Student: The target is a putative pre-16S rRNA nuclease from Gammaproteobacteria.

Target sequence: MSQTVLGFDFGTRRIGVAVGQTQTATAQGIATLRYNQCKIPWEQIDELIQTWQPDMLVVGIAEPADGKETDFLKKTLAFSHQLTTRYGLPIRTVDERLTTQQADALIQDNTPAGKSITPRRKSLRDQLAAELILKTYLNDFRSN

Starting minibinder: SKKKYKEAKRLFRRVLRMKNKEARKALRKMFREIEKARKAGDDKEAAELIEGFIKLAFKVLAR

Here is the predicted structure of the unmutated complex.
Amino acid sequence: MSQTVLGFDFGTRRIGVAVGQTQTATAQGIATLRYNQCKIPWEQIDELIQTWQPDMLVVGIAEPADGKETDFLKKTLAFSHQLTTRYGLPIRTVDERLTTQQADALIQDNTPAGKSITPRRKSLRDQLAAELILKTYLNDFRSN
Amino acid sequence: SKKKYKEAKRLFRRVLRMKNKEARKALRKMFREIEKARKAGDDKEAAELIEGFIKLAFKVLAR
């Protein structure tokens, strides 16, 4: 049976979110969650869980090139554990280094020269990154 | 497939009336991808998008 999955692109100030289905390997960016003062917006995540009723969660992770565990990687892993504790759903991680670079490149290519990325384009970038993370997982899932 | 597409259209009409703006926006975007795949003649992609849409829309509308 097809399962509903929420995918997360965890960031220091923003979290990109996508929803998808396992059997069809379909994914769609649905939200960007902003948070201040390093407090994760659990109420907004609760609403996403209630709305989409996922059967499984996916979190993108990026290990630094030098192999050292950074403060950011520790926060991402803590976020992943908190999702497990709070919702009791299966969780998987996916290497997101290339997918984030792909999302950045797509947004940069569509940004006029000499102009900074607007808040709307940053939100689309985060949603696209979450979408790519989830699509990568779903493609691997379907191949099994 | 033609039956599944008709079901997706019926559900889409209900989606357009749902109160949850963020879910409505996401489901509308998903339906546009169905239409895009159908216009491109990509029947396999369209069928996958239709089934994904039906599952998600039904789940959200049941709330």
């Amino acid at each position: 049976m097809s399962q509903t999955v929420l995918g997360f692109d965890f960031g220091t100030r923003r979290i990109g979110v996508a929803v998808g289905q396992t059997q069809t390997a379909t994914a769609q960016g649905i939200a960007t969650l902003r948070y201040n003062q390093c407090k994760i917006p659990w109420e907004q995540i609760d609403e996403l869980i209630q709305t989409w009723q996922p059967d499984m969660l996916v979190v993108g992770i990026a290990e630094p090139a030098d192999g050292k565990e950074t403060d950011f990687l520790k926060k991402t892993l803590a976020f992943s554990h908190q999702l497990t504790t709070r919702y009791g759903l299966p969780i998987r991680t996916v290497d997101e280094r290339l997918t984030t670079q792909q999302a950045d490149a797509l947004i940069q290519d569509n940004t006029p020269a000499g102009k900074s990325i607007t808040p709307r384009r940053k939100s689309l970038r985060d949603q696209l990154a979450a979408e790519l993370i989830l699509k990568t997982y779903l493609n691997d899932f379907r191949s099994n | 497939s033609k039956k599944k597409y008709k079901e997706a259209k019926r559900l889409f009409r209900r989606v357009l009336r749902m109160k949850n703006k963020e879910a409505r926006k996401a489901l509308r975007k998903m339906f546009r991808e169905i239409e895009k795949a159908r216009k491109a003649g990509d029947d396999k992609e369209a069928a996958e998008l239709i089934e994904g849409f039906i599952k998600l829309a039904f789940k959200v509308l049941a709330r």

All structures and binding outcomes here are computational estimates, and none has been measured.

In the first trial, binder E22, on helix 2, has no steady target contact. What is the net effect of E22→I on binding?

Tutor: A predicted gain, so this becomes the parent sequence, the base for further mutations. I22 rests against target E47, and binder K29 gains hydrogen bonds to target Q127 and the G29 backbone. Removing a negative charge near E47 may help.

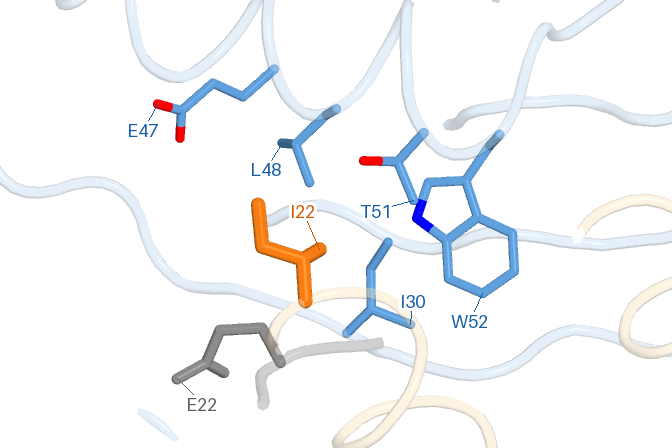
E22→I near target E47, L48 and T51, with the old side chain gray, the new one orange and target residues blue. In every panel, a dashed line is a polar contact in that particular model; a bond that most other predictions lack is treated as absent in the text.

Student: Besides those hydrogen bonds, binder K29 lies against target Q28. What does K29→S do to affinity?

Tutor: It lowers predicted affinity. Serine only grazes Q28 and is probably too short to reach lysine's hydrogen-bond partners.

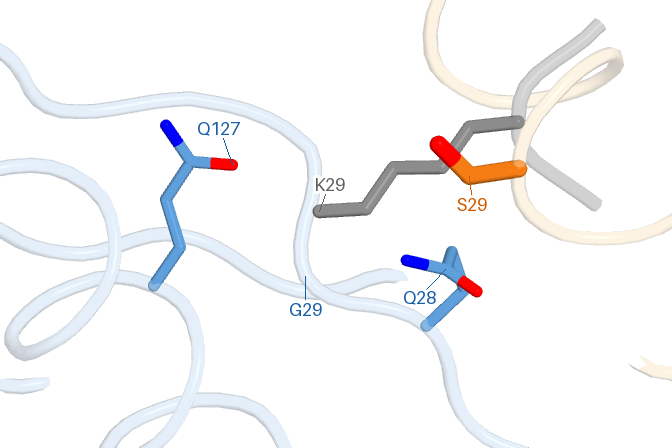
K29→S beside target Q28, G29 and Q127.

Student: Could K29→G, replacing that same lysine, cost the binder some grip?

Tutor: Yes, the modelled grip loosens. Glycine also loses the hydrogen bonds and hardly meets target Q28, again suggesting that reach matters.

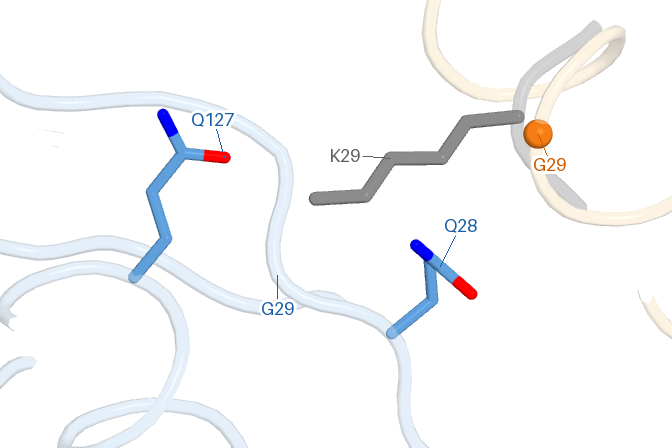
K29→G beside target Q28, G29 and Q127.

Student: Binder K59, on helix 3, hydrogen-bonds to target T4 and the W52 and Q53 backbone, leans on Q53 and forms a salt bridge with D55. Is K59→N worth it?

Tutor: Not for binding; little change is expected, so K59 stays. Asparagine merely brushes target T4 and Q21, while binder I22 gains contact with target T51. The contacts don't explain why so much is dispensable.

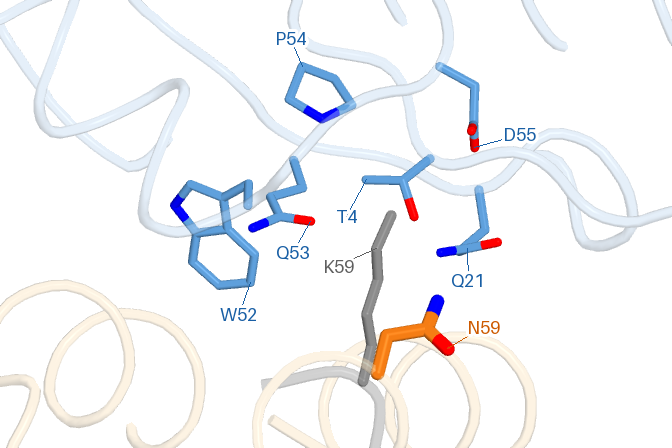
K59→N near target T4, Q21, Q53 and D55.

Student: Binder I22 sits against target E47. Does I22→L give the target a stronger partner than the parent sequence?

Tutor: No, a weaker one is predicted. Leucine loses the E47 packing and only skims target L48. Both side chains are hydrophobic, so shape probably makes the difference.

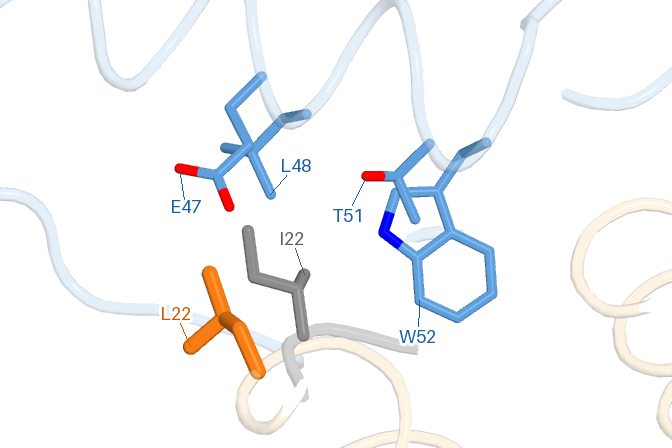
I22→L near target E47, L48 and T51.

Student: Binder A26, on helix 2, nestles against target I30 and W52. What is the net effect of A26→E?

Tutor: A large predicted loss in binding. No reliable bound arrangement emerges. Glutamate probably brings too much bulk, as well as a charge, into a tight hydrophobic spot.

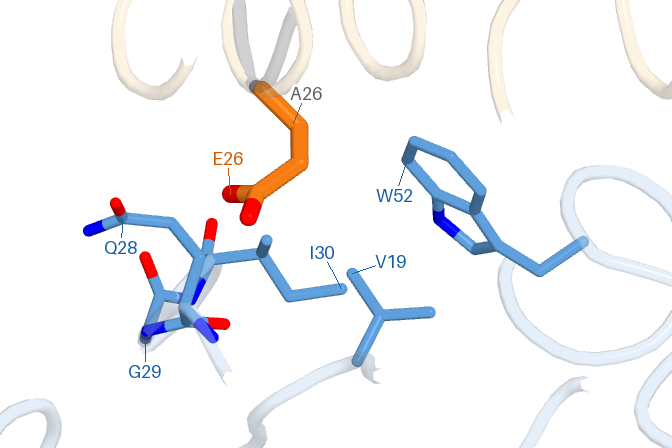
A26→E laid onto the parent's pose, near target I30 and W52.

Student: Binder L56, on helix 3, contacts target V19, Q21 and W52. What does L56→Y do to affinity?

Tutor: Predicted affinity drops sharply, and the binder cannot be placed with confidence. The bulkier ring and its hydroxyl may not fit where leucine does.

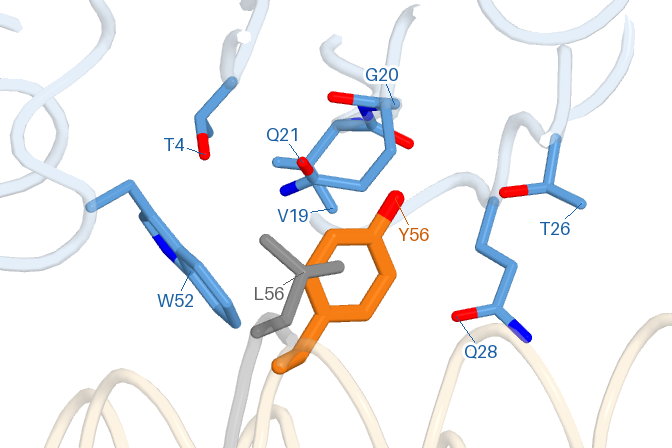
L56→Y near target V19, Q21 and W52.

Student: Back at binder I22, against target E47, could I22→K cost some grip?

Tutor: No, the computed grip stays about the same, and I22 remains. Lysine scarcely touches E47, and contacts elsewhere shift both ways. Hydrophobicity thus seems optional here, perhaps because a positive charge suits the acidic neighbour.

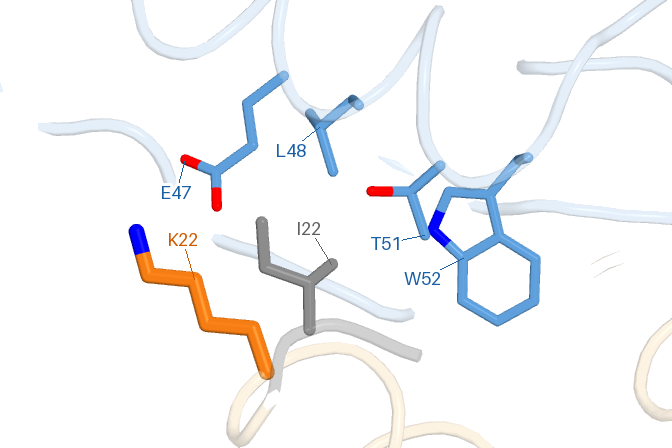
I22→K near target E47, L48 and T51.

Student: Binder M30, on helix 2, lies against target Q28 and W52. Is M30→L worth making?

Tutor: Probably not; binding is predicted to fall steeply. There is no trustworthy pose to inspect, but flexible methionine may fit a space that branched leucine cannot.

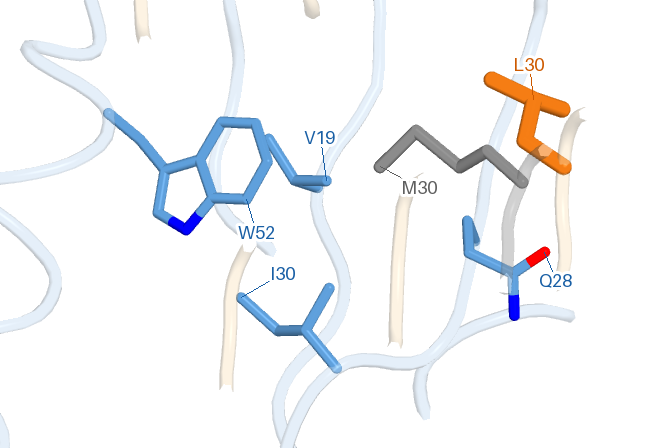
M30→L near target Q28 and W52.

Student: Binder R63, in the terminal loop, rests on target Q53. Does R63→Q make a stronger partner?

Tutor: Yes, by prediction, and it joins the parent sequence. Glutamine keeps the Q53 contact and adds a hydrogen bond to the target's T51 backbone, a plausible source of the gain.

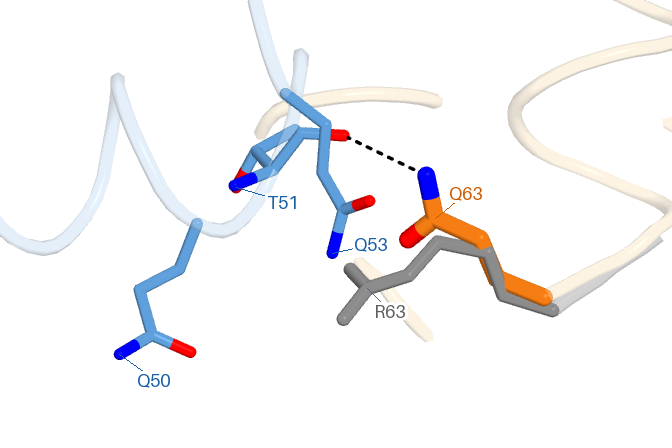
R63→Q beside target Q50, T51 and Q53.

Student: Binder Q63 now has those contacts, loop residue N20 grazes target T51, and M30 meets target Q28 and W52. What is the net effect of combining N20→Y, M30→T and Q63→Y?

Tutor: A large predicted loss, with no dependable bound structure. Replacing M30 is a suspect, given the leucine result, but this trial cannot separate the mutations.

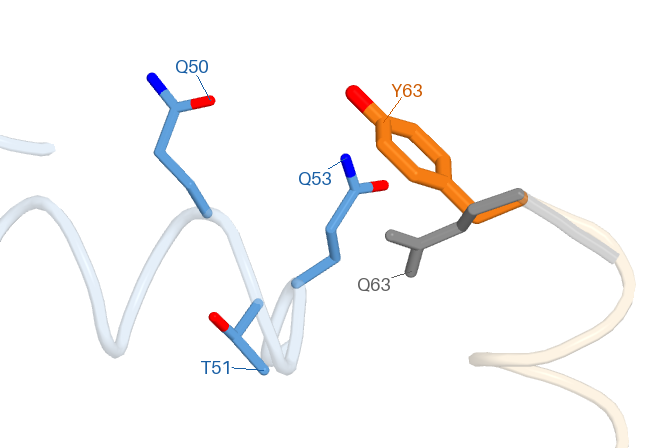
Q63→Y, with the variant laid onto the parent's pose, near target Q50, T51 and Q53.

Student: Binder E33, on helix 2, only brushes target Q28. What does E33→S do to affinity?

Tutor: Nothing meaningful; predicted affinity holds steady, and the mutation is not kept. Serine hydrogen-bonds to Q28, which may merely replace a bond to water.

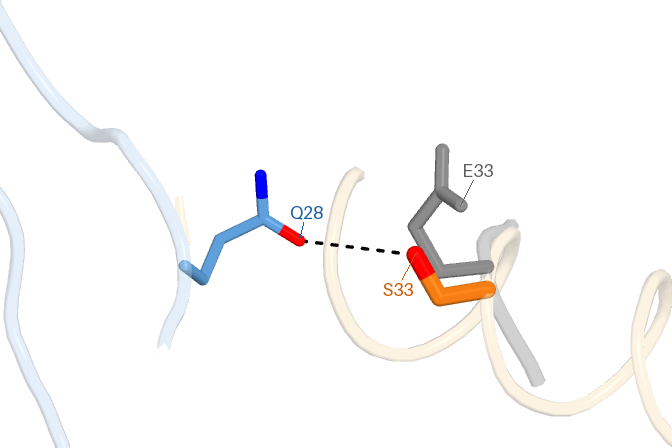
E33→S beside target Q28.

Student: Binder K55, on helix 3, touches target S2 and Q21 and hydrogen-bonds to Q23. Could K55→L cost some grip?

Tutor: No, the modelled grip tightens, and L55 enters the parent sequence. Leucine keeps only the Q21 contact, and binder M30 loses its packing against target W52. The contacts don't explain the gain, though leucine may be cheaper to shield from water than lysine.

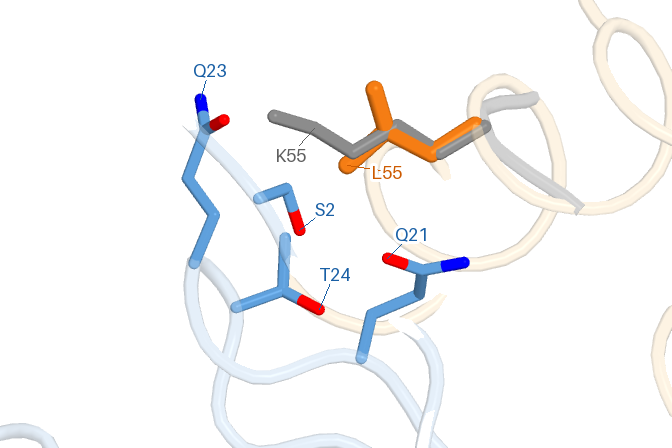
K55→L near target S2, Q21 and Q23.

Student: In this parent, binder E33 grazes target Q28, V60 rests on target W52, and Q63 only skims target Q50, T51 and Q53. Are E33→K, V60→E and Q63→K worth making together?

Tutor: Probably not; binding is predicted to fall. K33 hydrogen-bonds to target Q28 and forms a salt bridge with E131, while K63 bonds to the target's T51 backbone. However, binder L27, K29 and K59 lose contacts. E60 still meets W52, where a charge may be costly, but its effect isn't isolated.

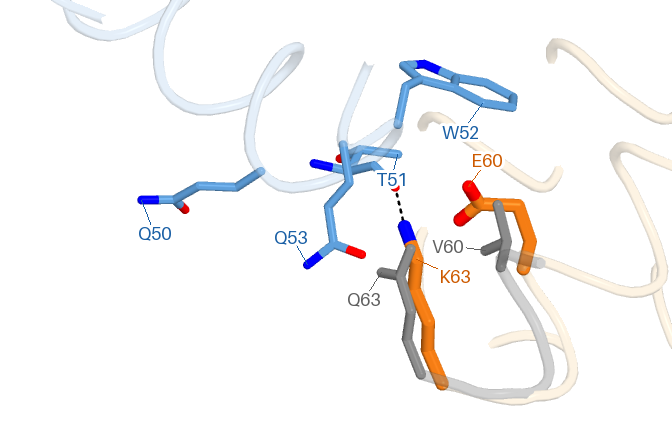
Q63→K and V60→E near target T51, W52 and Q53.

Student: Binder E48, on helix 3, forms a salt bridge with target R142. Does E48→F give a stronger partner?

Tutor: No, a weaker one is expected. Phenylalanine lies against R142, which apparently does not make up for the lost charge pairing.

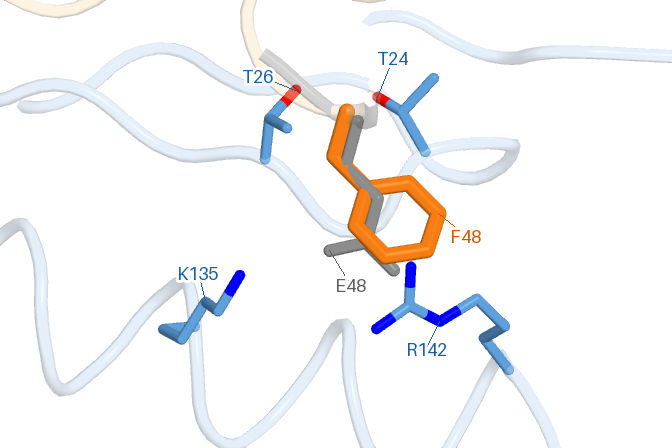
E48→F near target T26, K135 and R142.

Student: Binder E48 keeps that bridge, E33 brushes target Q28, and F58, on helix 3, has no steady target contact. What is the net effect of E33→K, E48→D and F58→E?

Tutor: A predicted gain, and all are carried forward. K33 hydrogen-bonds to target Q28 and the A27 backbone and pairs with E131. D48 preserves the bridge to target R142, and E58 has no steady contact. Elsewhere, binder I22 and L49 gain packing, L27 and K29 lose contacts, and K44 sits near the like-charged R142. The K33 interactions may contribute, but no single mutation can take the credit.

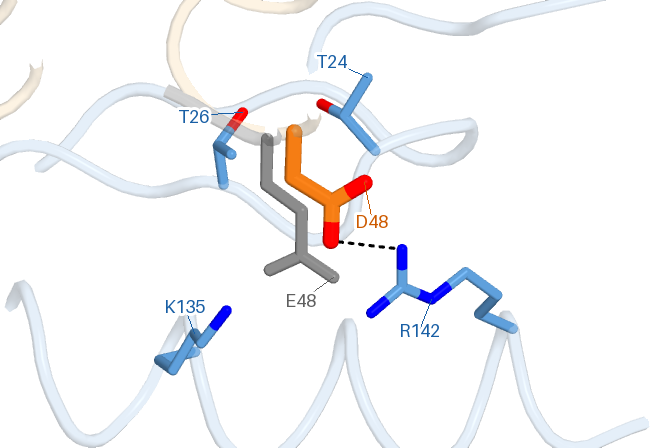
E48→D near target T26, K135 and R142.

Student: Binder A26 still sits against target I30 and W52. What does A26→L do to affinity?

Tutor: It lowers predicted affinity greatly. Leucine touches the same residues, but binder I22 loses target L48, and binder K29 loses target Q28 and Q127. Since glutamate also fares badly, extra bulk probably wedges the helix away.

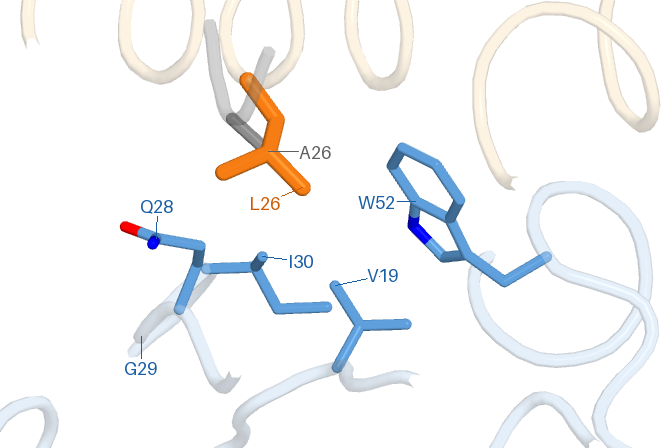
A26→L near target I30 and W52.

Student: Which design is best overall?

Tutor: The one carrying E22→I, E33→K, E48→D, K55→L, F58→E and R63→Q. It is predicted to bind far better than the start, with a confidently modelled interface.

Final sequence: SKKKYKEAKRLFRRVLRMKNKIARKALRKMFRKIEKARKAGDDKEAADLIEGFILLAEKVLAQ

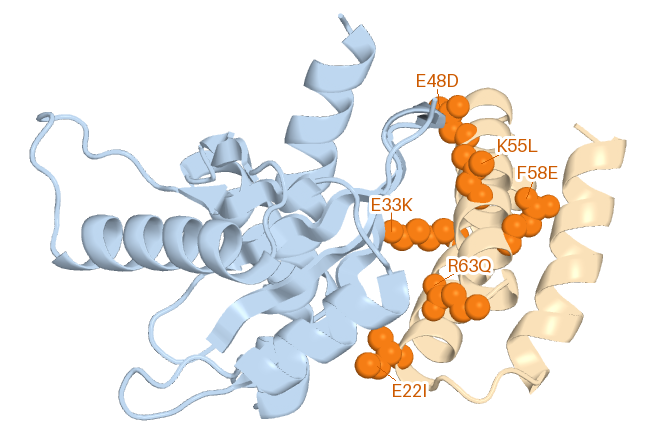
The final complex, with the target pale blue, the binder pale orange and side chains that differ from the start as orange spheres.

Student: What does this target want from a binder?

Tutor: The predictions favor a closely fitted hydrophobic centre around target V19, Q28, I30 and W52: small alanine at binder position 26, methionine at 30 and leucine at 56, with valine at 60 alongside.

Around it, they favor lysine at binder position 29 to reach target Q127, an acid at 48 facing target R142, leucine at 55 against target Q21, and glutamine at 63 near the target's T51 backbone. Isoleucine or lysine suits position 22. Lysine at 33, facing target E131, has support only in combination, while 59 tolerates asparagine despite lysine's rich contacts.

They argue against enlarging binder A26 or L56, putting a branched residue at 30, shortening K29, trading the acid at 48 for an aromatic ring, or using glutamate or leucine at 22.